The target is a GFA family protein from Hyphomicrobiales.

Target sequence: MDADRDVALNSPAAKERVASCGCGNLKVTLRGDPADVYICSCQSCQQKSGGAFTYAAIFSTADAVISGEHRGWRRRGESGRWIDHHFCPTCGYSVFFYGEGFGDDLIGITVGSLSDQDFHKPRRIYWASRRHRWLELPADIPMIDTQ

Starting minibinder sequence: GEAEERRRRLRAALRELEREYRKVKRLVKRKGLSTEQETEIMNAIIKELAKKYNVSIVDVFAHYVRLIRF

The two are predicted to dock like this:
């Protein structure tokens, strides 16, 4: 049952993390552990990251403090649901995002902005069928495709 | 123990969320509702479930986000 996996991310020990853009002007200070961690290999996530996938973590908005200037860019996915990406206007790096369905309660963080090679392994891989054919992904991570 | 009870309540909340989501998807299809209208309905349901089962609203929302497609 996926509920047990979902609860396991909640650590009692509070940790402070900082997600930052490339130049340091845009930061998100985060408390505690994420509610979810995933990668997505859809074409849009590849375009946005400029790489093989987007690696993202979901936090509570109550655990996040945004500082510095940022601009939003909204797109709609194949379902029509919007995603609102926020980036540093100075260096262009995307740091956080919101999605239709997050309510007022969730914020997405680009994991690369945390600069933490020990950050949580993805719990799911979305759109694995659209990944670069040479890319091998860990076999023990569930893959979810719409097709 | 207490941790096991919390996990039990969360599992129950998430199972009910999935049932409610299926009902809402059928309504959305039948009435031609937008994804914004679907989201408004689901936000209310999520808040009610978090209260009913005494579980974190963030955990219920995160599960909803795992169910939907962008």
């Amino acid at each position: 049952m996926d509920a047990d996996r979902d609860v396991a991310l909640n650590s009692p020990a509070a940790k402070e993390r900082v997600a930052s853009c490339g130049c340091g002007n845009l930061k998100v200070t985060l408390r505690g552990d994420p509610a979810d961690v995933y990668i997505c290999s859809c074409q849009s996530c590849q375009q946005k990251s400029g790489g093989a996938f987007t690696y993202a973590a979901i936090f509570s908005t109550a655990d996040a403090v945004i500082s510095g200037e940022h601009r939003g860019w909204r797109r709609r996915g194949e379902s029509g649901r919007w995603i609102d990406h926020h980036f540093c206007p100075t260096c262009g790096y995307s740091v956080f995002f919101y999605g239709e369905g997050f309510g007022d309660d969730l914020i997405g963080i680009t994991v690369g902005s945390l600069s933490d090679q020990d950050f949580h392994k993805p719990r799911r891989i979305y759109w694995a069928s659209r990944r670069h054919r040479w890319l091998e992904l860990p076999a023990d991570i569930p893959m979810i495709d719409t097709q | 123990g207490e941790a096991e009870e919390r996990r039990r309540r969360l599992r129950a909340a998430l199972r009910e969320l999935e049932r409610e989501y299926r009902k809402v998807k059928r309504l959305v299809k039948r009435k031609g509702l937008s994804t914004e209208q679907e989201t408004e309905i689901m936000n209310a349901i999520i808040k009610e479930l978090a209260k009913k089962y005494n579980v974190s609203i963030v955990d219920v929302f995160a599960h909803y986000v795992r169910l939907i497609r962008f």

All structures and outcomes described here are computed predictions, and none has been tested in the laboratory.

The first step, Arg66Gln, changes a residue in the binder's third helix that forms a salt bridge with target Asp36 while lying against the like-charged target Arg124. The variant is predicted to bind about as well as the parent sequence, meaning the best design so far, and is not kept. Glutamine hydrogen-bonds to both target residues, so losing an attraction may be offset by losing a repulsion.

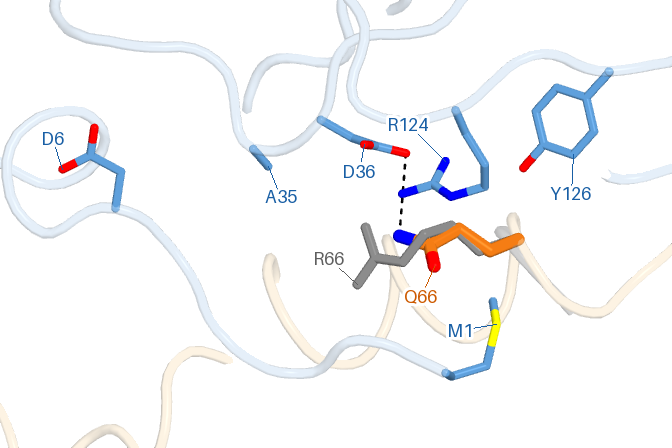
Arg66Gln near target Asp36 and Arg124, with the old side chain gray, the new one orange and target residues blue. Throughout, dashed lines are the polar contacts of just the one model drawn; some don't hold up in repeat predictions, and the text doesn't count them.

The next step combines Asp59Gly, Ile68Leu and Phe70Glu. Asp59 has no stable contact, and Ile68 rests on target Arg81. The terminal Phe70 packs against target Arg81, Ile83, Gly99 and Glu100 and hydrogen-bonds to the backbone of target residues 77 to 79. The combination is classed as strongly reducing predicted affinity. Leu68 still touches Arg81, but the pose shifts: Glu70 moves to target Arg124 and Tyr126, and binder Arg69 loses its backbone hydrogen bonds. A carboxylate probably cannot replace the ring at a partly nonpolar site beside Glu100, although no substitution is isolated.

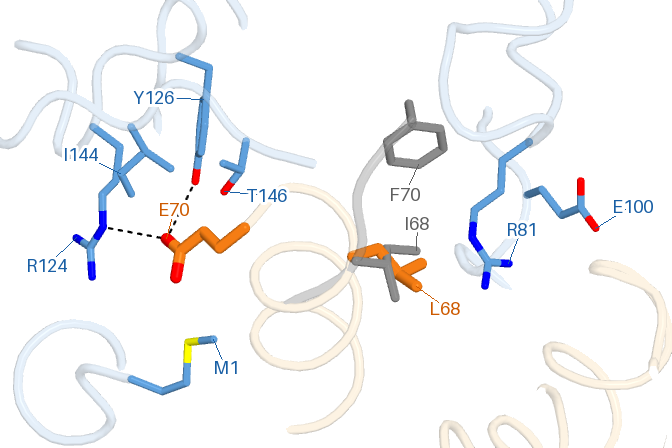
Phe70Glu and Ile68Leu with target Arg81, Glu100, Arg124 and Tyr126, the old binder overlaid on the new pose.

The binder is next altered by Ile57Pro, at a residue that only grazes target Asp105. Its predicted grip stays much as it was, and the parent sequence stands. Proline grazes the same residue, while binder Thr39 gains a hydrogen bond to target Glu100. The position lies at the start of the third helix, where proline is often tolerated.

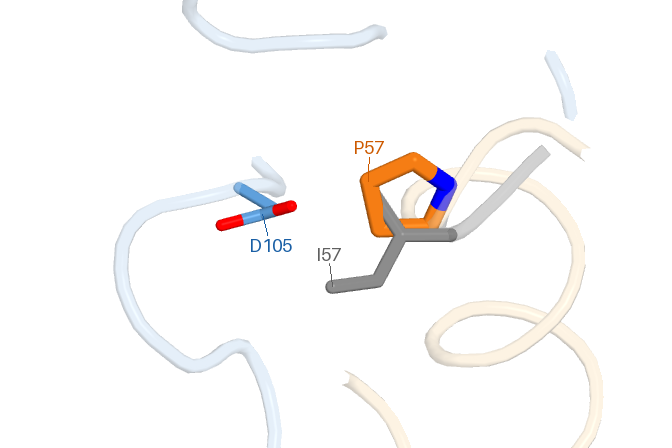
Ile57Pro beside target Asp105.

Phe61Ala removes a third-helix ring that lies against target Phe102, Gly103, Asp105 and Leu106. With it in place, the binder is predicted to outbind the parent sequence, and the variant becomes the new parent. Alanine retains only the Leu106 contact, and binder Ile57 now packs against Asp105. A rigid aromatic ring may fit poorly beside this acidic loop, so that removing it lets the helix settle.

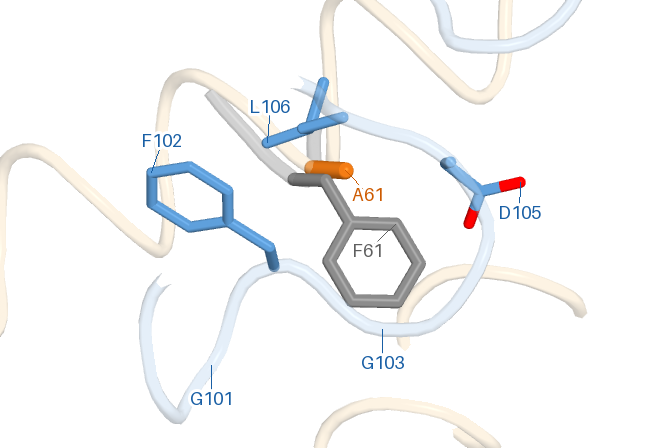
Phe61Ala beside target Phe102, Gly103, Asp105 and Leu106.

Thr35Asp changes a second-helix residue that touches target Arg81 and hydrogen-bonds to target Glu100. According to the prediction, this variant binds worse than the parent sequence. Aspartate gains a salt bridge with Arg81 but gives up the bond to Glu100. Between these opposite charges, a neutral hydroxyl seems to serve better than a charge that suits only one neighbor.

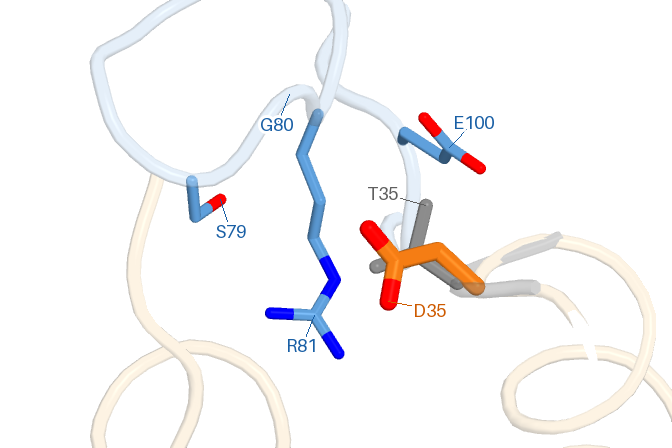
Thr35Asp with target Arg81 and Glu100.

Val58Ile, Arg66Met and Phe70Ile are then made together. Val58 touches target Ser60 and Leu106, Arg66 pairs with target Asp6 and Asp36, and Phe70 occupies its site by target Ile83. The predicted effect on binding is unfavorable. Ile58 adds contact with target Asp105, but Met66 forms no salt bridges and Ile70 leaves the site for target Ile144. Hydrophobic character alone may be insufficient at position 70, though the lost salt bridges could also contribute.

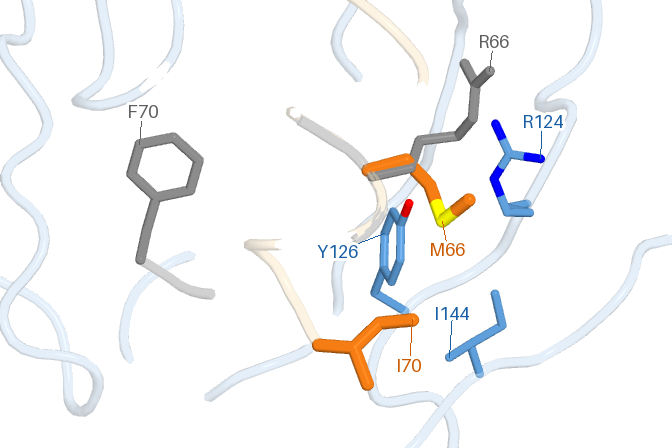
Phe70Ile and Arg66Met with target Arg124, Tyr126 and Ile144, the old binder overlaid on the new pose.

Glu5Asp shortens a first-helix side chain that has no lasting contact with the target. The variant is predicted to bind much like the parent sequence and is set aside. Aspartate makes no contact either, and a few contacts between this helix and the target's N-terminus disappear without evident cost.

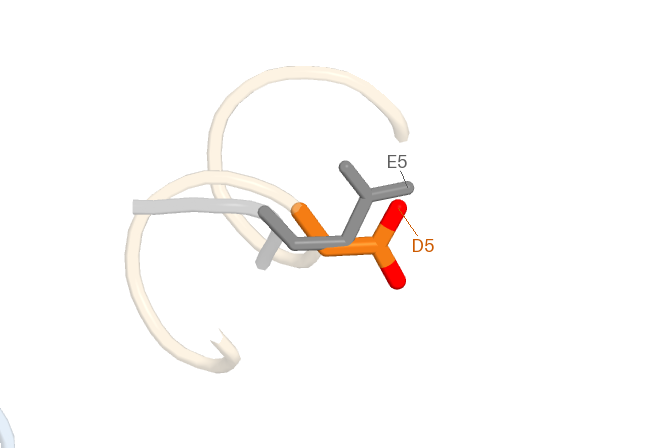
Ala61's parent design aside, the view shows Glu5Asp, with no target residue close enough to draw.

Ala12Leu, Ser56Asp and Ala61Arg form the following step. Neither Ala12 nor Ser56 contacts the target steadily, and Ala61 touches only target Leu106. The set is classed as enhancing predicted affinity, and all three substitutions pass into the parent sequence. Arg61 forms a salt bridge with target Asp105, hydrogen-bonds to the backbone of target Gly101, and packs against Phe102 and Leu106. Asp56, in the loop before the third helix, joins binder Asp59 in pairing with target Arg5, while Leu12 makes no contact. Charge complementarity is the likely explanation, with flexible arginine offering polar bonds that phenylalanine could not, but the credit cannot be divided.

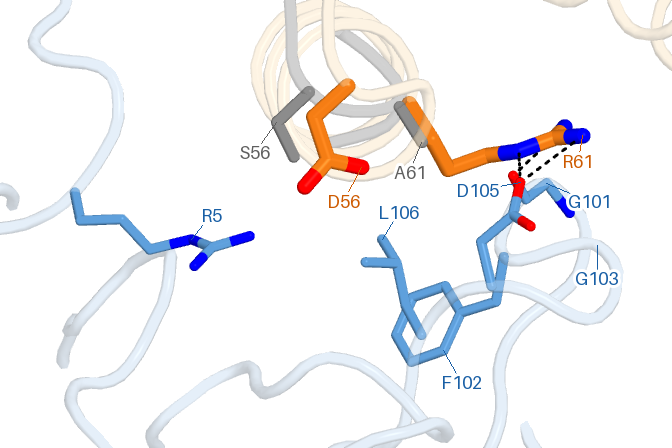
Ala61Arg and Ser56Asp with target Arg5, Gly101, Phe102, Asp105 and Leu106.

Arg15Glu reverses a charge on the first helix, at a residue without steady target contact. The modelled grip is essentially unchanged, and the substitution is dropped. Glutamate also stays clear of the target, which probably explains why the sign of the charge matters little.

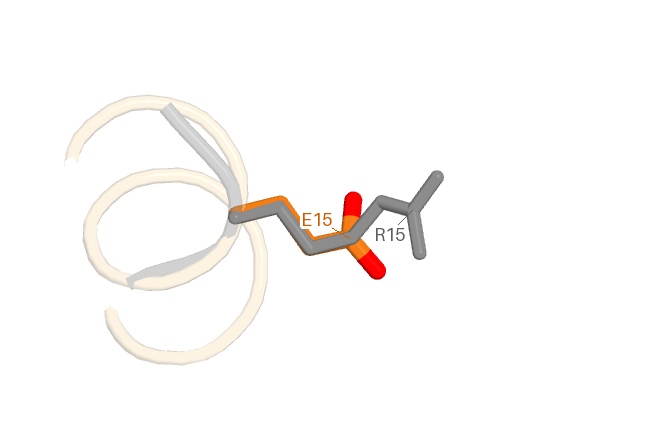
Arg15Glu, with no target residue near enough to be shown.

Ser34Thr adds a methyl group in the loop before the second helix, where serine does not engage the target. The variant appears in the prediction to match the parent sequence, which is retained. Threonine likewise finds no partner, despite adjoining the binder's interface residue Thr35.

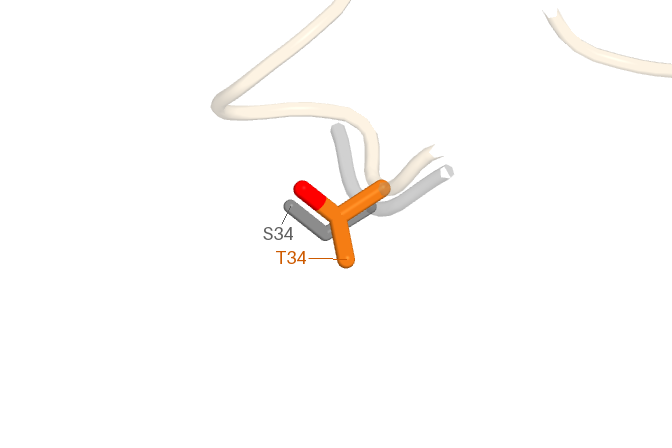
Ser34Thr, with no target residue within drawing range.

Another step joins Ile57Leu, Ala62Phe and Arg69Met. Ile57 lies against target Asp105, Ala62 lightly brushes target Ala35 and Leu106, and Arg69 touches target Thr146 and makes backbone hydrogen bonds with target Ser79 and Arg81. The variant is predicted to bind worse than the parent sequence. Leu57 keeps its contact, Phe62 reaches target Asp36, Tyr38, Ile58 and Leu106, and Met69 packs against target Arg81, Ile83 and Gly99. However, the hydrogen bonds of position 69 vanish, as do the binder's Thr39 bond to target Glu100 and Asp56 bridge to target Arg5. The added nonpolar packing apparently does not repay these polar losses.

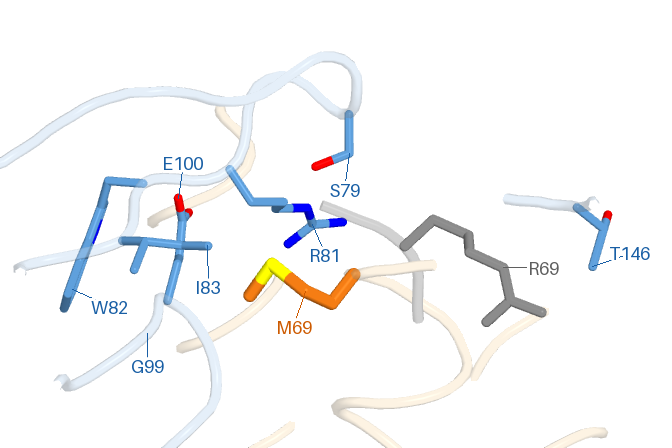
Arg69Met with target Ser79, Arg81, Ile83, Gly99 and Thr146.

Glu5Asp returns alongside Tyr21His and Lys25Glu. Of the original residues, only Tyr21 reaches the target, with a faint touch on Arg81. The predicted effect is neutral, and the parent sequence is unchanged. None of the new side chains makes a stable contact, suggesting that the tyrosine's touch contributes little.

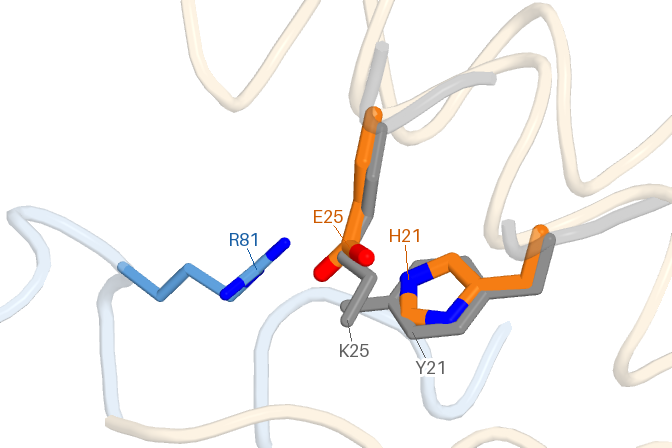
Tyr21His and Lys25Glu with target Arg81.

Tyr21Glu, Thr35Lys and Ile68Gln each replace a residue touching target Arg81, and Thr35 also bonds to target Glu100. This variant is predicted to be a far weaker binder than the parent sequence. Glu21 makes no contact and Gln68 still rests on Arg81, but Lys35 brings a positive charge close to that arginine and lacks the Glu100 bond. Binder Glu36 also loses its links to target Arg76 and Glu100. Disruption at position 35 is a plausible cause, consistent with the aspartate result, though the other substitutions may share responsibility.

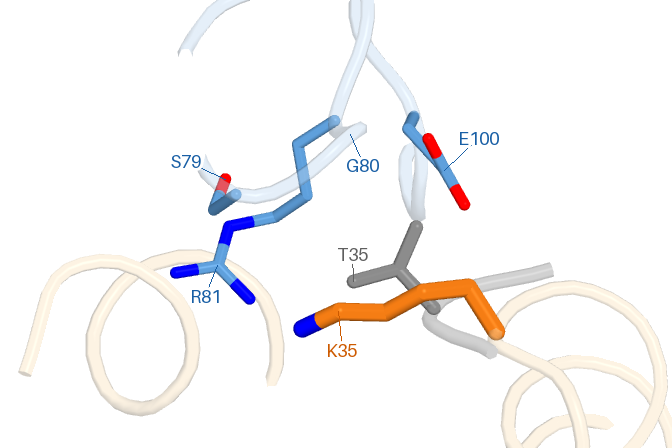
Thr35Lys with target Arg81 and Glu100.

Glu5Asp and Arg15Glu are next combined with Glu40Ala in the second helix, all at positions lacking steady target contact. The combination is classed as neutral for predicted affinity and is not adopted. The replacements remain out of contact, and a new salt bridge between binder Arg6 and target Asp6 brings no evident benefit.

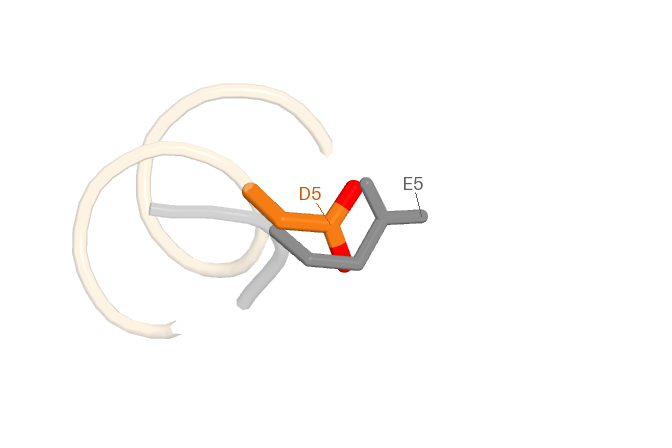
Glu5Asp, shown without target residues because none lies close enough.

Glu40Ala is also made alone, removing a carboxylate with no target partner. The predicted grip remains about the same, so the parent sequence stays. Alanine is equally unengaged, and the position appears to lie outside the binding face.

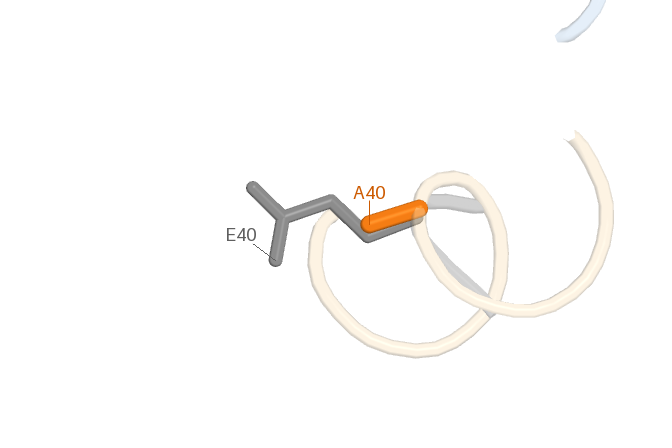
Glu40Ala, with no target residue near enough to appear.

Arg7Leu, Arg61Tyr and Phe70Ala follow as one step. Arg7 just reaches target Asp4, Arg61 bonds to target Gly101 and Asp105, and Phe70 sits against target Arg81, Ile83, Gly99 and Glu100. With these substitutions, the binder is predicted to underperform the parent sequence by a wide margin. Leu7 makes no contact, Tyr61 packs on the target loop without arginine's polar bonds, and Ala70 merely skims target Thr146. The bridge from binder Asp56 to target Arg5 is also lost. Restoring a ring at 61 and vacating the Phe70 site probably both matter, but their effects cannot be separated.

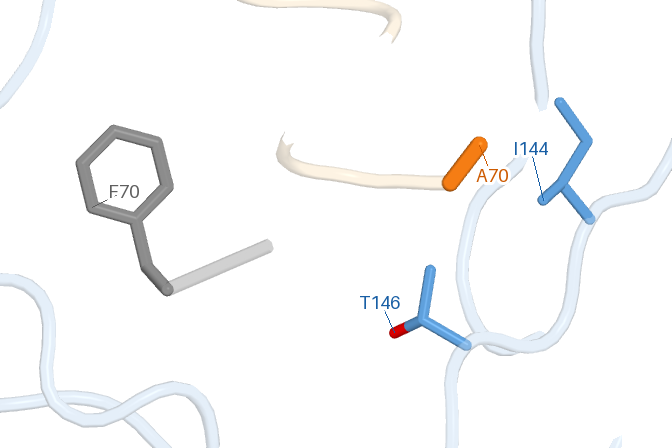
Phe70Ala with target Ile144 and Thr146, the old binder overlaid on the new pose.

The best design overall differs from the start by Ala12Leu, Ser56Asp and Phe61Arg. It is predicted to bind far better than the starting design, with a confidently modelled interface.

Final sequence: GEAEERRRRLRLALRELEREYRKVKRLVKRKGLSTEQETEIMNAIIKELAKKYNVDIVDVRAHYVRLIRF

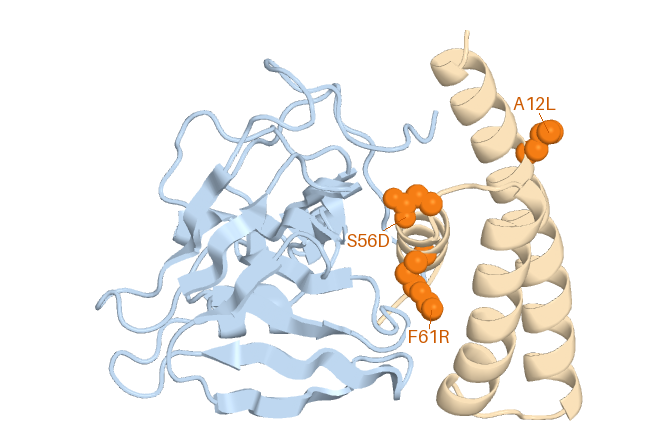
The final complex, with the target pale blue, the binder pale orange and side chains that differ from the start as orange spheres.

The predictions favor a binder that ends in Phe70, its ring against target Arg81, Ile83, Gly99 and Glu100, with Arg69 beside it bonding to target Ser79 and Arg81. Every variant replacing either residue fares worse, although each carries other substitutions too. At binder position 61, they favor arginine facing target Asp105 and Gly101, and even alanine is preferred to phenylalanine. They also favor acidic residues at 56 and 59 facing target Arg5, and a small neutral hydrogen-bond donor, threonine, at 35. Binder Glu36, Glu38 and Thr39 complete the polar network around target Arg76, Arg81 and Glu100.

Position 66 accepts arginine or glutamine, both able to bond with target Asp36, and the substitutions made at binder positions 5, 15, 34 and 40 have little predicted effect. The predictions argue against either charge at 35, an aromatic ring at 61, a small, branched or acidic residue at 70, and nonpolar packing gained at the expense of established hydrogen bonds and salt bridges.